Biochemist: The target is UPF0102 protein EDC28_101475, from Gammaproteobacteria.

Target sequence: MLFRLFPSKTAKGRHFEQDAERWLIKQGLSAVARNVRYRGGELDLVMRDGPLWVFVEVKYRQQQGFGGAHHAISQAQQQRLWQSARRYLAQQGLNEWDCQCRFDVMIYQGNQAPLWIKGAFDA

Starting nanobody, numbered sequentially along the chain: EVQLVESGGGLVQPGGSLTLSCAASGFTRSNYIMAWYRQAPGKKRELVAFIFSNGLSQYMDSVKGRFTISRDNAKNSVYLQMNSLRAEDTAVYYCAAKRMTSVFKSWGQGTLVTVSS

Predicted starting complex, target first:
């Protein structure tokens, strides 16, 4: 109960994830999966851009933040995200060395159009 | 253009250790994934291990626990520490690099590792 009373990805985050997916489809990407959970991590969106696998982290900000998208995700979180992406690709019979892959960040801030940061962190 | 130069190969006894090095040049940034492959006589080239710029790595099953891949981003170098070497590890070892968004790999010329019993 306590965890459901605080802002979480289960409620507000899923709304932004769905909107991000639709927005990215308009940009020419194909949707593959949402909210893929593993022990120690979760992938918000799994998308394709032709042969490219695009993993998208969706973030919502109430207040304007400074520091850029790559500063919004800690080194530890980046490692967990790539481990989750590796597991996802393994379930598809692939590994990320033999694929074209990228991690993007979508940032929602107030009523503004979302900010799409391609390749927000390199592995 | 990216250039890769391997070194550190040689003759070693079973159970021994060897460290391979690969120096990279021509990178615009230290954001390439780097890897080691090997090719034994009569076999196809196979991936041994790869490492991202942030240190995250993966290994083929037969070398897990015996080999360690590491990198020094300041020197644009990648290393392969090989312990508990076996005869079946005998191969030419190749350094490779690619961007995450590309299928195209740059290759070194290879360094020979011979594990002789």
């Amino acid at each position: 109960m306590l965890f459901r009373l605080f802002p979480s990805k289960t409620a507000k985050g899923r709304h932004f994830e769905q909107d991000a997916e639709r927005w990215l489809i308009k940009q020419g990407l194909s949707a593959v999966a949402r909210n893929v959970r593993y022990r120690g991590g979760e992938l918000d969106l799994v998308m394709r851009d032709g042969p490219l696998w695009v993993f998208v982290e969706v973030k919502y900000r109430q207040q304007q933040g400074f520091g850029g998208a790559h500063h919004a995700i800690s080194q530890a979180q980046q490692q967990r995200l790539w481990q989750s992406a590796r597991r996802y690709l393994a379930q598809q019979g692939l590994n990320e060395w033999d694929c074209q892959c990228r991690f993007d960040v979508m940032i929602y801030q107030g009523n503004q159009a979302p900010l799409w940061i391609k390749g927000a962190f390199d592995a | 253009e990216v250039q890769l130069v391997e070194s550190g190969g040689g003759l070693v006894q079973p159970g021994g250790s060897l460290t391979l090095s690969c120096a990279a040049s021509g990178f615009t940034r230290s954001n390439y994934i780097m890897a080691w492959y090997r090719q034994a006589p009569g076999k196809k080239r196979e991936l041994v291990a790869f490492i991202f710029s942030n240190g995250l790595s993966q290994y083929m099953d037969s070398v897990k626990g015996r080999f360690t891949i590491s990198r020094d981003n300041a020197k644009n170098s990648v290393y392969l520490q090989m312990n508990s070497l076996r005869a079946e590890d005998t191969a030419v070892y190749y350094c490779a690099a690619k961007r995450m968004t590309s299928v195209f790999k740059s290759w070194g010329q290879g360094t020979l590792v011979t594990v002789s019993s």

Structural biologist: Every structure here, like every gain, loss or lack of change in binding, is a computational estimate rather than a measurement.

Biochemist: In the first round, does S102G/K105S push the binder's predicted affinity up or down?

Structural biologist: Down. In the binder's CDR3, S102 only grazes target C99 and Q100, while K105 rests against target W97 and forms a salt bridge with target D98. The variant cannot be placed reliably, but losing that charge pair may matter. The starting design stays.

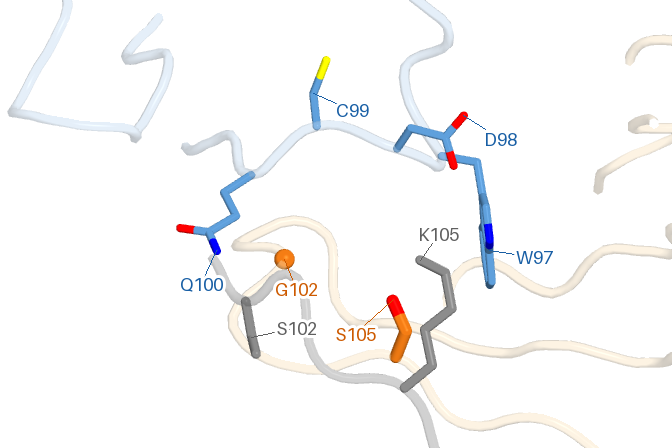
S102G/K105S near target W97, D98, C99 and Q100, with old side chains gray, new ones orange and target residues blue. In every panel, a dashed line is a polar contact in that particular model; the text counts only contacts that most of the models share.

Biochemist: Is the N31D/I33M/N54R variant predicted to be the better binder?

Structural biologist: Yes, predicted better, and it becomes the best design so far. In CDR2, N54 hardly reaches the target, whereas R54 hydrogen-bonds to target Q78 and the D122 backbone and packs against A123. In CDR1, M33 keeps isoleucine's contact with target W97 and adds E96. These gains may outweigh binder D31 trading a hydrogen bond to target D122 for a likely repulsion.

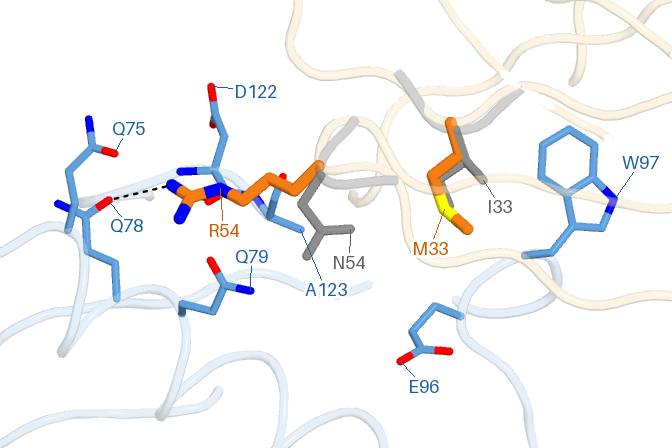
N54R and I33M near target Q78, E96, W97, D122 and A123, with the old binder overlaid on the new pose.

Biochemist: Is the binder expected to be worse after R54Y/T101L than the best design so far?

Structural biologist: Yes, far worse in the prediction, with no dependable pose. Tyrosine replaces the arginine that reaches target Q78 and D122. CDR3's T101 sits against target L52 and R102, its backbone bonded to target Q100, and leucine may be too bulky there.

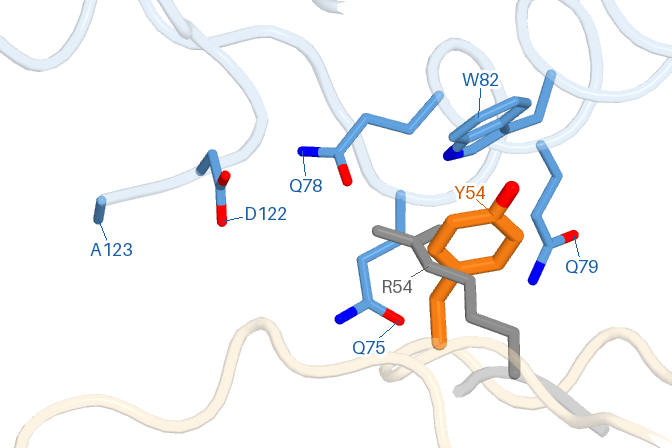
R54Y near target Q78, W82, D122 and A123.

Biochemist: How does modelled binding shift, if at all, with L56N/K105L?

Structural biologist: It shifts downward. Beforehand, CDR2's L56 leans on target R86, and binder K105 on target W97. The new arrangement is uncertain, though asparagine offers less nonpolar surface and leucine removes a positive charge.

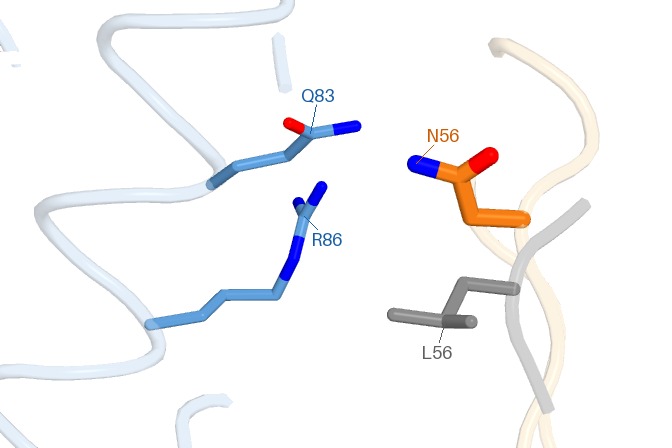
L56N beside target Q83 and R86.

Biochemist: True or false: D31T/K98S is predicted to strengthen binding.

Structural biologist: False; predicted binding gets much weaker, and no clear pose emerges. D31T removes a negative charge near target D122. However, CDR3's K98 lies along target W97 and hydrogen-bonds to the target backbone at W97 and C99, and serine is probably too short to do the same.

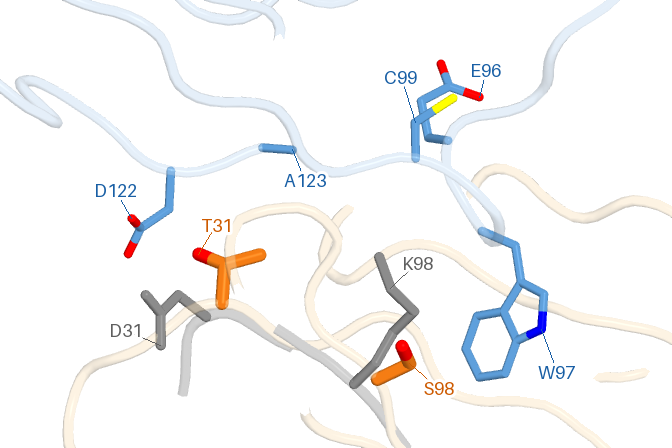
K98S and D31T overlaid on the earlier pose, near target W97, C99 and D122.

Biochemist: In your view, does D31S/R54G/A96T move computed affinity up or down?

Structural biologist: Neither, it seems, so it is not kept. Binder S31 avoids the like charge at target D122, G54 gives up arginine's contacts, and CDR3's T96 touches target W97 as alanine does. Binder M33 leaves target E96, but binder F52 gains target W82 and binder Q58 hydrogen-bonds to target R86. Gains and losses may cancel, so arginine is dispensable in this combination.

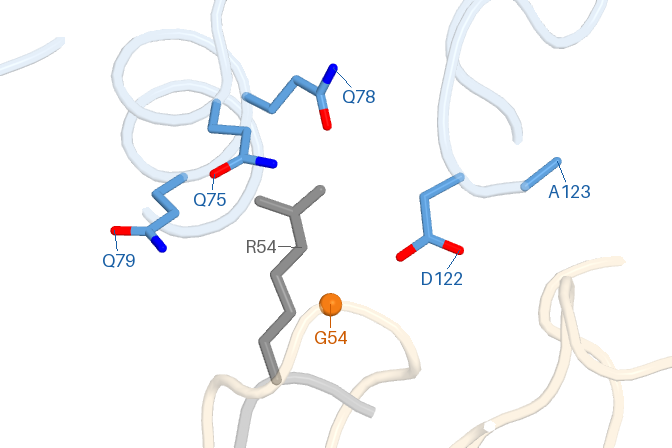
R54G near target Q78, D122 and A123.

Biochemist: Is F52Y/R54Y/T101L predicted to be the better binder here?

Structural biologist: No, predicted far worse, without a trustworthy pose. CDR2's F52 packs against target R86 and E96, and tyrosine adds a hydroxyl to that ring. Since R54Y/T101L already fares badly without it, this says little about F52Y.

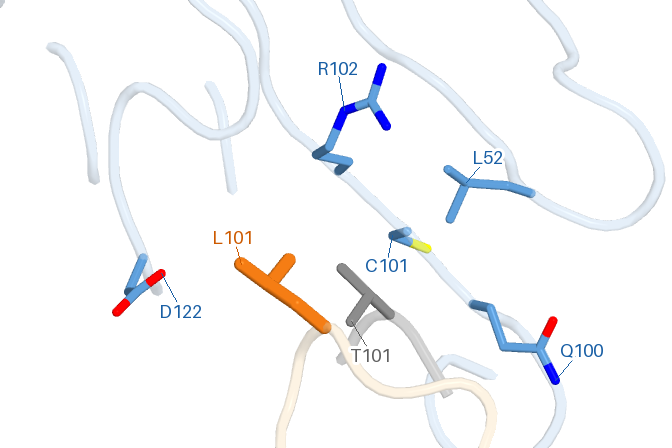
T101L near target L52, Q100 and R102.

Biochemist: Does R54N/K105S leave a worse predicted binder than the best design so far?

Structural biologist: Yes, much worse. Both side chains shorten, plausibly costing binder position 54 its reach to target Q78 and position 105 its packing on target W97. The variant's own contacts remain unresolved.

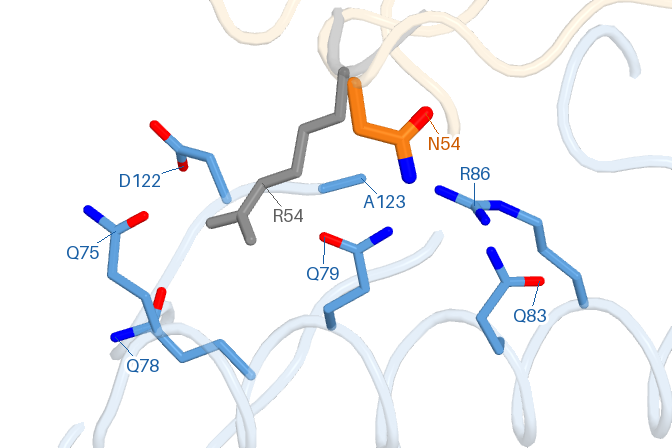
R54N overlaid on the earlier pose, near target Q78, D122 and A123.

Biochemist: Can you tell me how predicted binding shifts, if at all, with F52L/K98T?

Structural biologist: Sharply downward, with no settled pose. The binder loses the ring lying against target R86 and E96, and the lysine that bonds to the target backbone. This fits a need for lysine's reach at 98, although neither mutation is isolated.

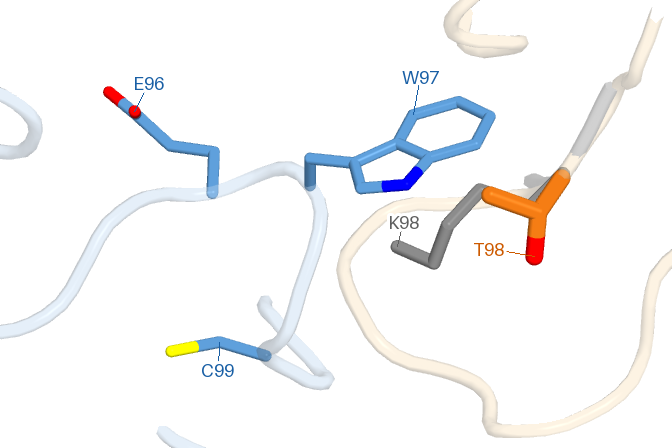
K98T overlaid on the earlier pose, near target E96, W97 and C99.

Biochemist: True or false: R54Q/T101W strengthens modelled binding.

Structural biologist: False; modelled binding weakens greatly. Glutamine lacks arginine's charge and length near target D122, and tryptophan may overcrowd threonine's place against target L52 and R102. With the pose uncertain, both explanations are tentative.

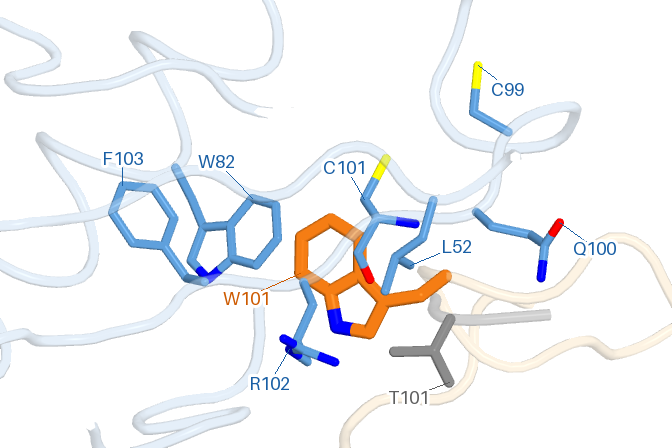
T101W overlaid on the earlier pose, near target L52, Q100, C101 and R102.

Biochemist: Would you expect D31N/F52Q to push affinity up or down?

Structural biologist: Far down, by the prediction, and the binder has no reliable placement. D31N restores the starting residue, which originally hydrogen-bonds to target D122. Suspicion therefore falls more on F52Q, which puts a polar amide where a hydrophobic ring meets target R86 and E96.

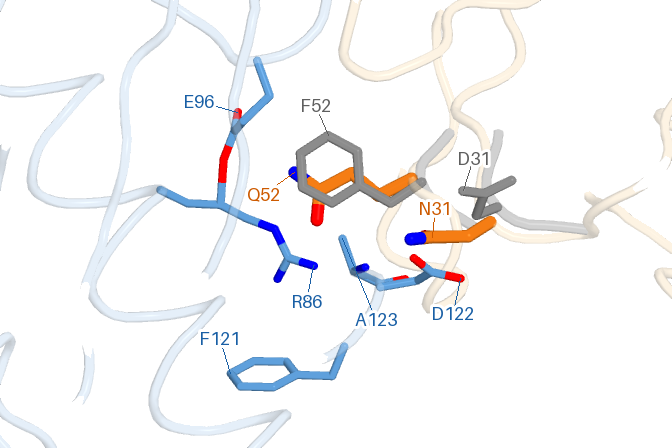
F52Q and D31N overlaid on the earlier pose, near target R86, E96 and D122.

Biochemist: Is the F52M/V103I variant predicted to bind better?

Structural biologist: Yes, predicted far better, making it the best design so far. Binder M52 keeps target E96 and exchanges R86 for W82 and A123, perhaps because a flexible hydrophobic chain fits where a ring cannot. CDR3's I103 packs against target Q100, as valine does.

Nearby, binder S53 gains a hydrogen bond to target D122, and binder L56 meets target A123, which binder M100 leaves. Binder R54 now packs against target D122, losing its hydrogen bonds to that residue and Q78. The changes center on CDR2, but either mutation could contribute.

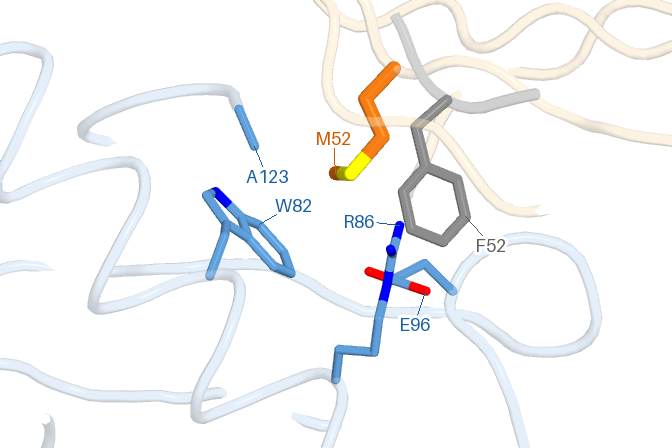
F52M among target W82, R86, E96 and A123.

Biochemist: Is predicted binding worse after A96F/T101E than in that design?

Structural biologist: Yes, far worse, and no pose is convincing. Binder A96 already touches target W97, so phenylalanine may not fit. Glutamate at 101 could in principle pair with target R102, but may suit the neighboring target L52 less than threonine does.

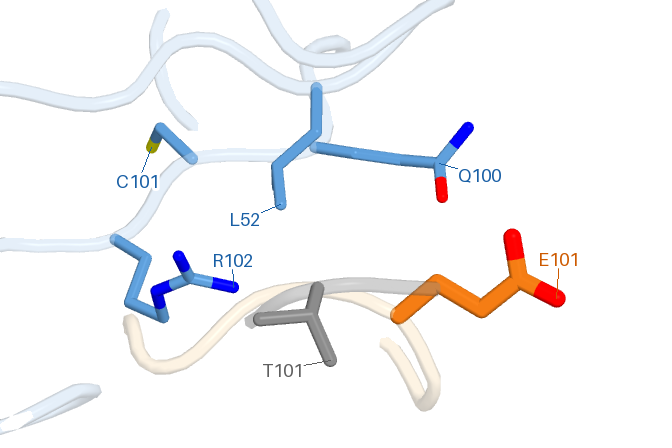
T101E near target L52, Q100, C101 and R102.

Biochemist: Which way, if any, does computed binding shift with S53T/L56G?

Structural biologist: Steeply downward. Binder T53 loses serine's hydrogen bond to target D122. Binder L56 covers target W82, R86 and A123 and makes a backbone bond to A123, whereas glycine only brushes R86. Binder S57 also loses its backbone bond to target R86. Binder R54 regains target Q78, apparently too little compensation.

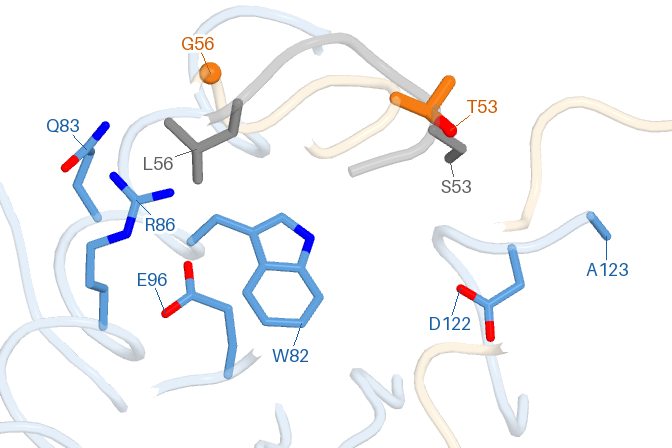
L56G and S53T near target W82, R86, D122 and A123.

Biochemist: True or false: S30R/D31R/K98V is expected to strengthen binding.

Structural biologist: False; predicted binding gets far weaker, with the pose undetermined. CDR1's S30 and D31 only skim target D122. Arginines might attract that acid, but valine cannot reproduce binder K98's side-chain bond to the target C99 backbone, a plausible source of the loss.

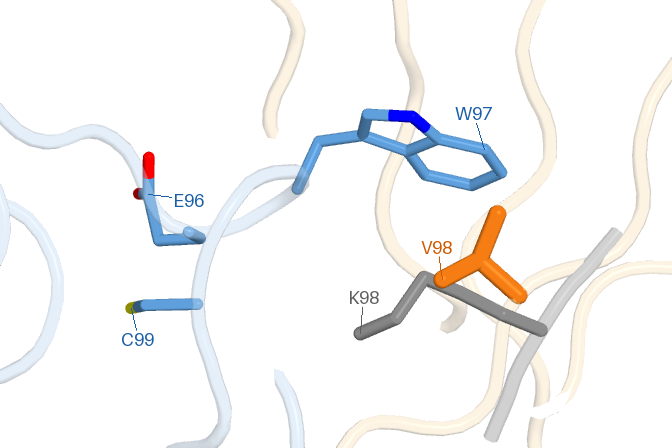
K98V overlaid on the earlier pose, near target E96, W97 and C99.

Biochemist: Does R54N/L56F push predicted affinity up or down?

Structural biologist: Well down. Binder N54 loses arginine's hold on target D122 and A123. Binder F56 keeps target W82 and R86 and adds Q79, but releases A123. Binder M52 also leaves A123, and binder S53 loses its bond to D122, suggesting that CDR2 needs its grip on the end of the target chain.

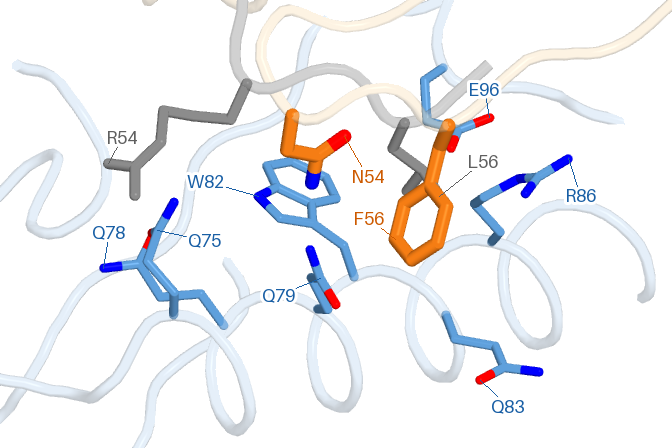
L56F and R54N near target Q79, W82 and R86.

Biochemist: Is Q58I/K105G predicted to make the better binder?

Structural biologist: No, predicted much worse. CDR2's I58 packs against target R86 as glutamine does, but binder G105 loses lysine's contact with target W97. Framework L47 leaves W97 too, while binder M52 and S53 lose target W82 and D122 respectively, and binder D31 sits near the like-charged D122. The missing lysine may unsettle the wider interface.

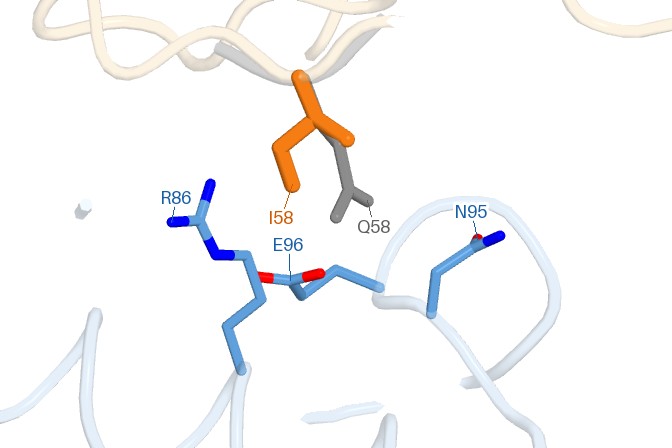
Q58I near target R86, N95 and E96.

Biochemist: Is the binder expected to be worse after R54K/S57K than the best design so far?

Structural biologist: No, it is predicted to bind better, and both mutations are kept. Binder K54 still packs against target D122 and A123, though without the backbone bond to A123. CDR2's K57 retains serine's backbone bond to target R86. These contacts don't explain the improvement.

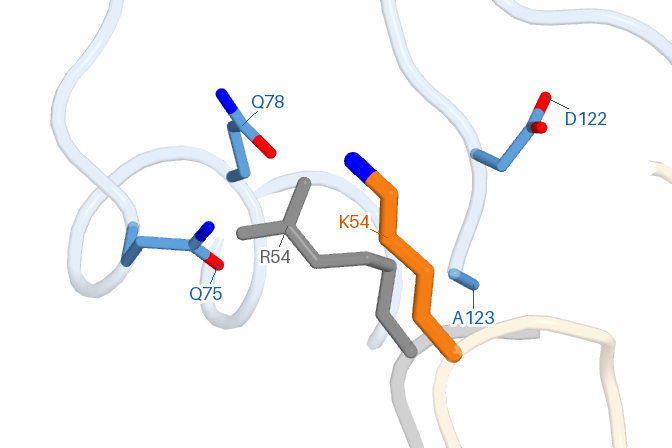
R54K near target Q78, D122 and A123.

Biochemist: How does predicted binding shift, if at all, with L56D/A96I?

Structural biologist: Strongly downward. Binder D56 gains a salt bridge to target R86 and a hydrogen bond to Q83, but loses leucine's packing and its backbone bond to target A123. Binder I96 still touches target W97. Although binder M100 gains target A123, binder F50, M52 and T101 lose target N95, W82 and L52 respectively. Polar contacts may not repay the lost packing, or isoleucine may crowd W97.

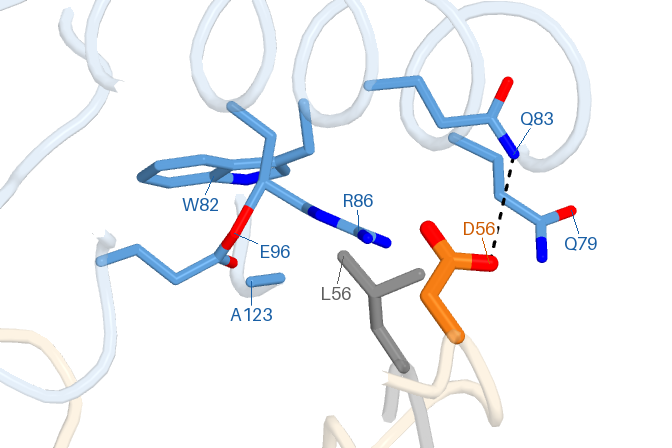
L56D near target W82, Q83, R86 and A123.

Biochemist: Which design is best overall?

Structural biologist: The one carrying N31D/I33M/F52M/N54K/S57K/V103I. It is predicted to bind far better than the start, with a confidently modelled interface.

Its sequence: EVQLVESGGGLVQPGGSLTLSCAASGFTRSDYMMAWYRQAPGKKRELVAFIMSKGLKQYMDSVKGRFTISRDNAKNSVYLQMNSLRAEDTAVYYCAAKRMTSIFKSWGQGTLVTVSS

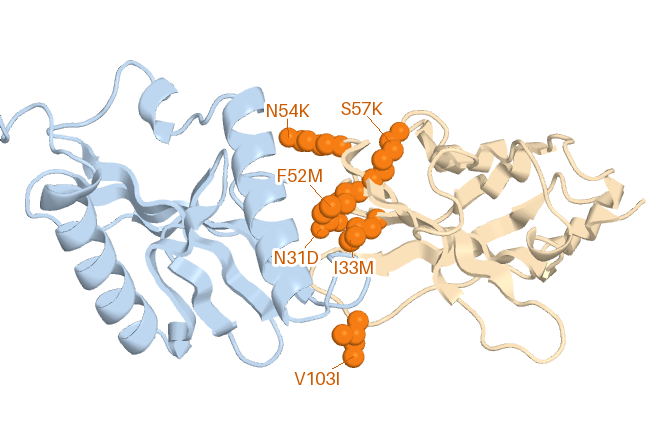
The whole final complex, with the target pale blue, the binder pale orange and side chains that differ from the start as orange spheres.

Biochemist: What does this target want from a binder?

Structural biologist: The predictions favor surrounding target W97 with binder M33, A35, Y37, L47, F50, a small residue at 96, and lysines at 98 and 105. In CDR3, they favor K98 reaching the target C99 backbone, M100 and a compact T101 making backbone bonds to target C101 and Q100, and binder I103 resting on Q100.

In CDR2, they favor hydrophobic methionine at 52 and leucine at 56 against the target's W82, R86 and A123 patch. Lysine at binder 54, beside target D122 and A123, does best together with lysine at 57.

They disfavor variants that replace binder K98 or K105, enlarge 101, put bulky residues at 96, or swap L56 for something polar, tiny or aromatic. Because the mutations come in combinations, each preference remains an inference.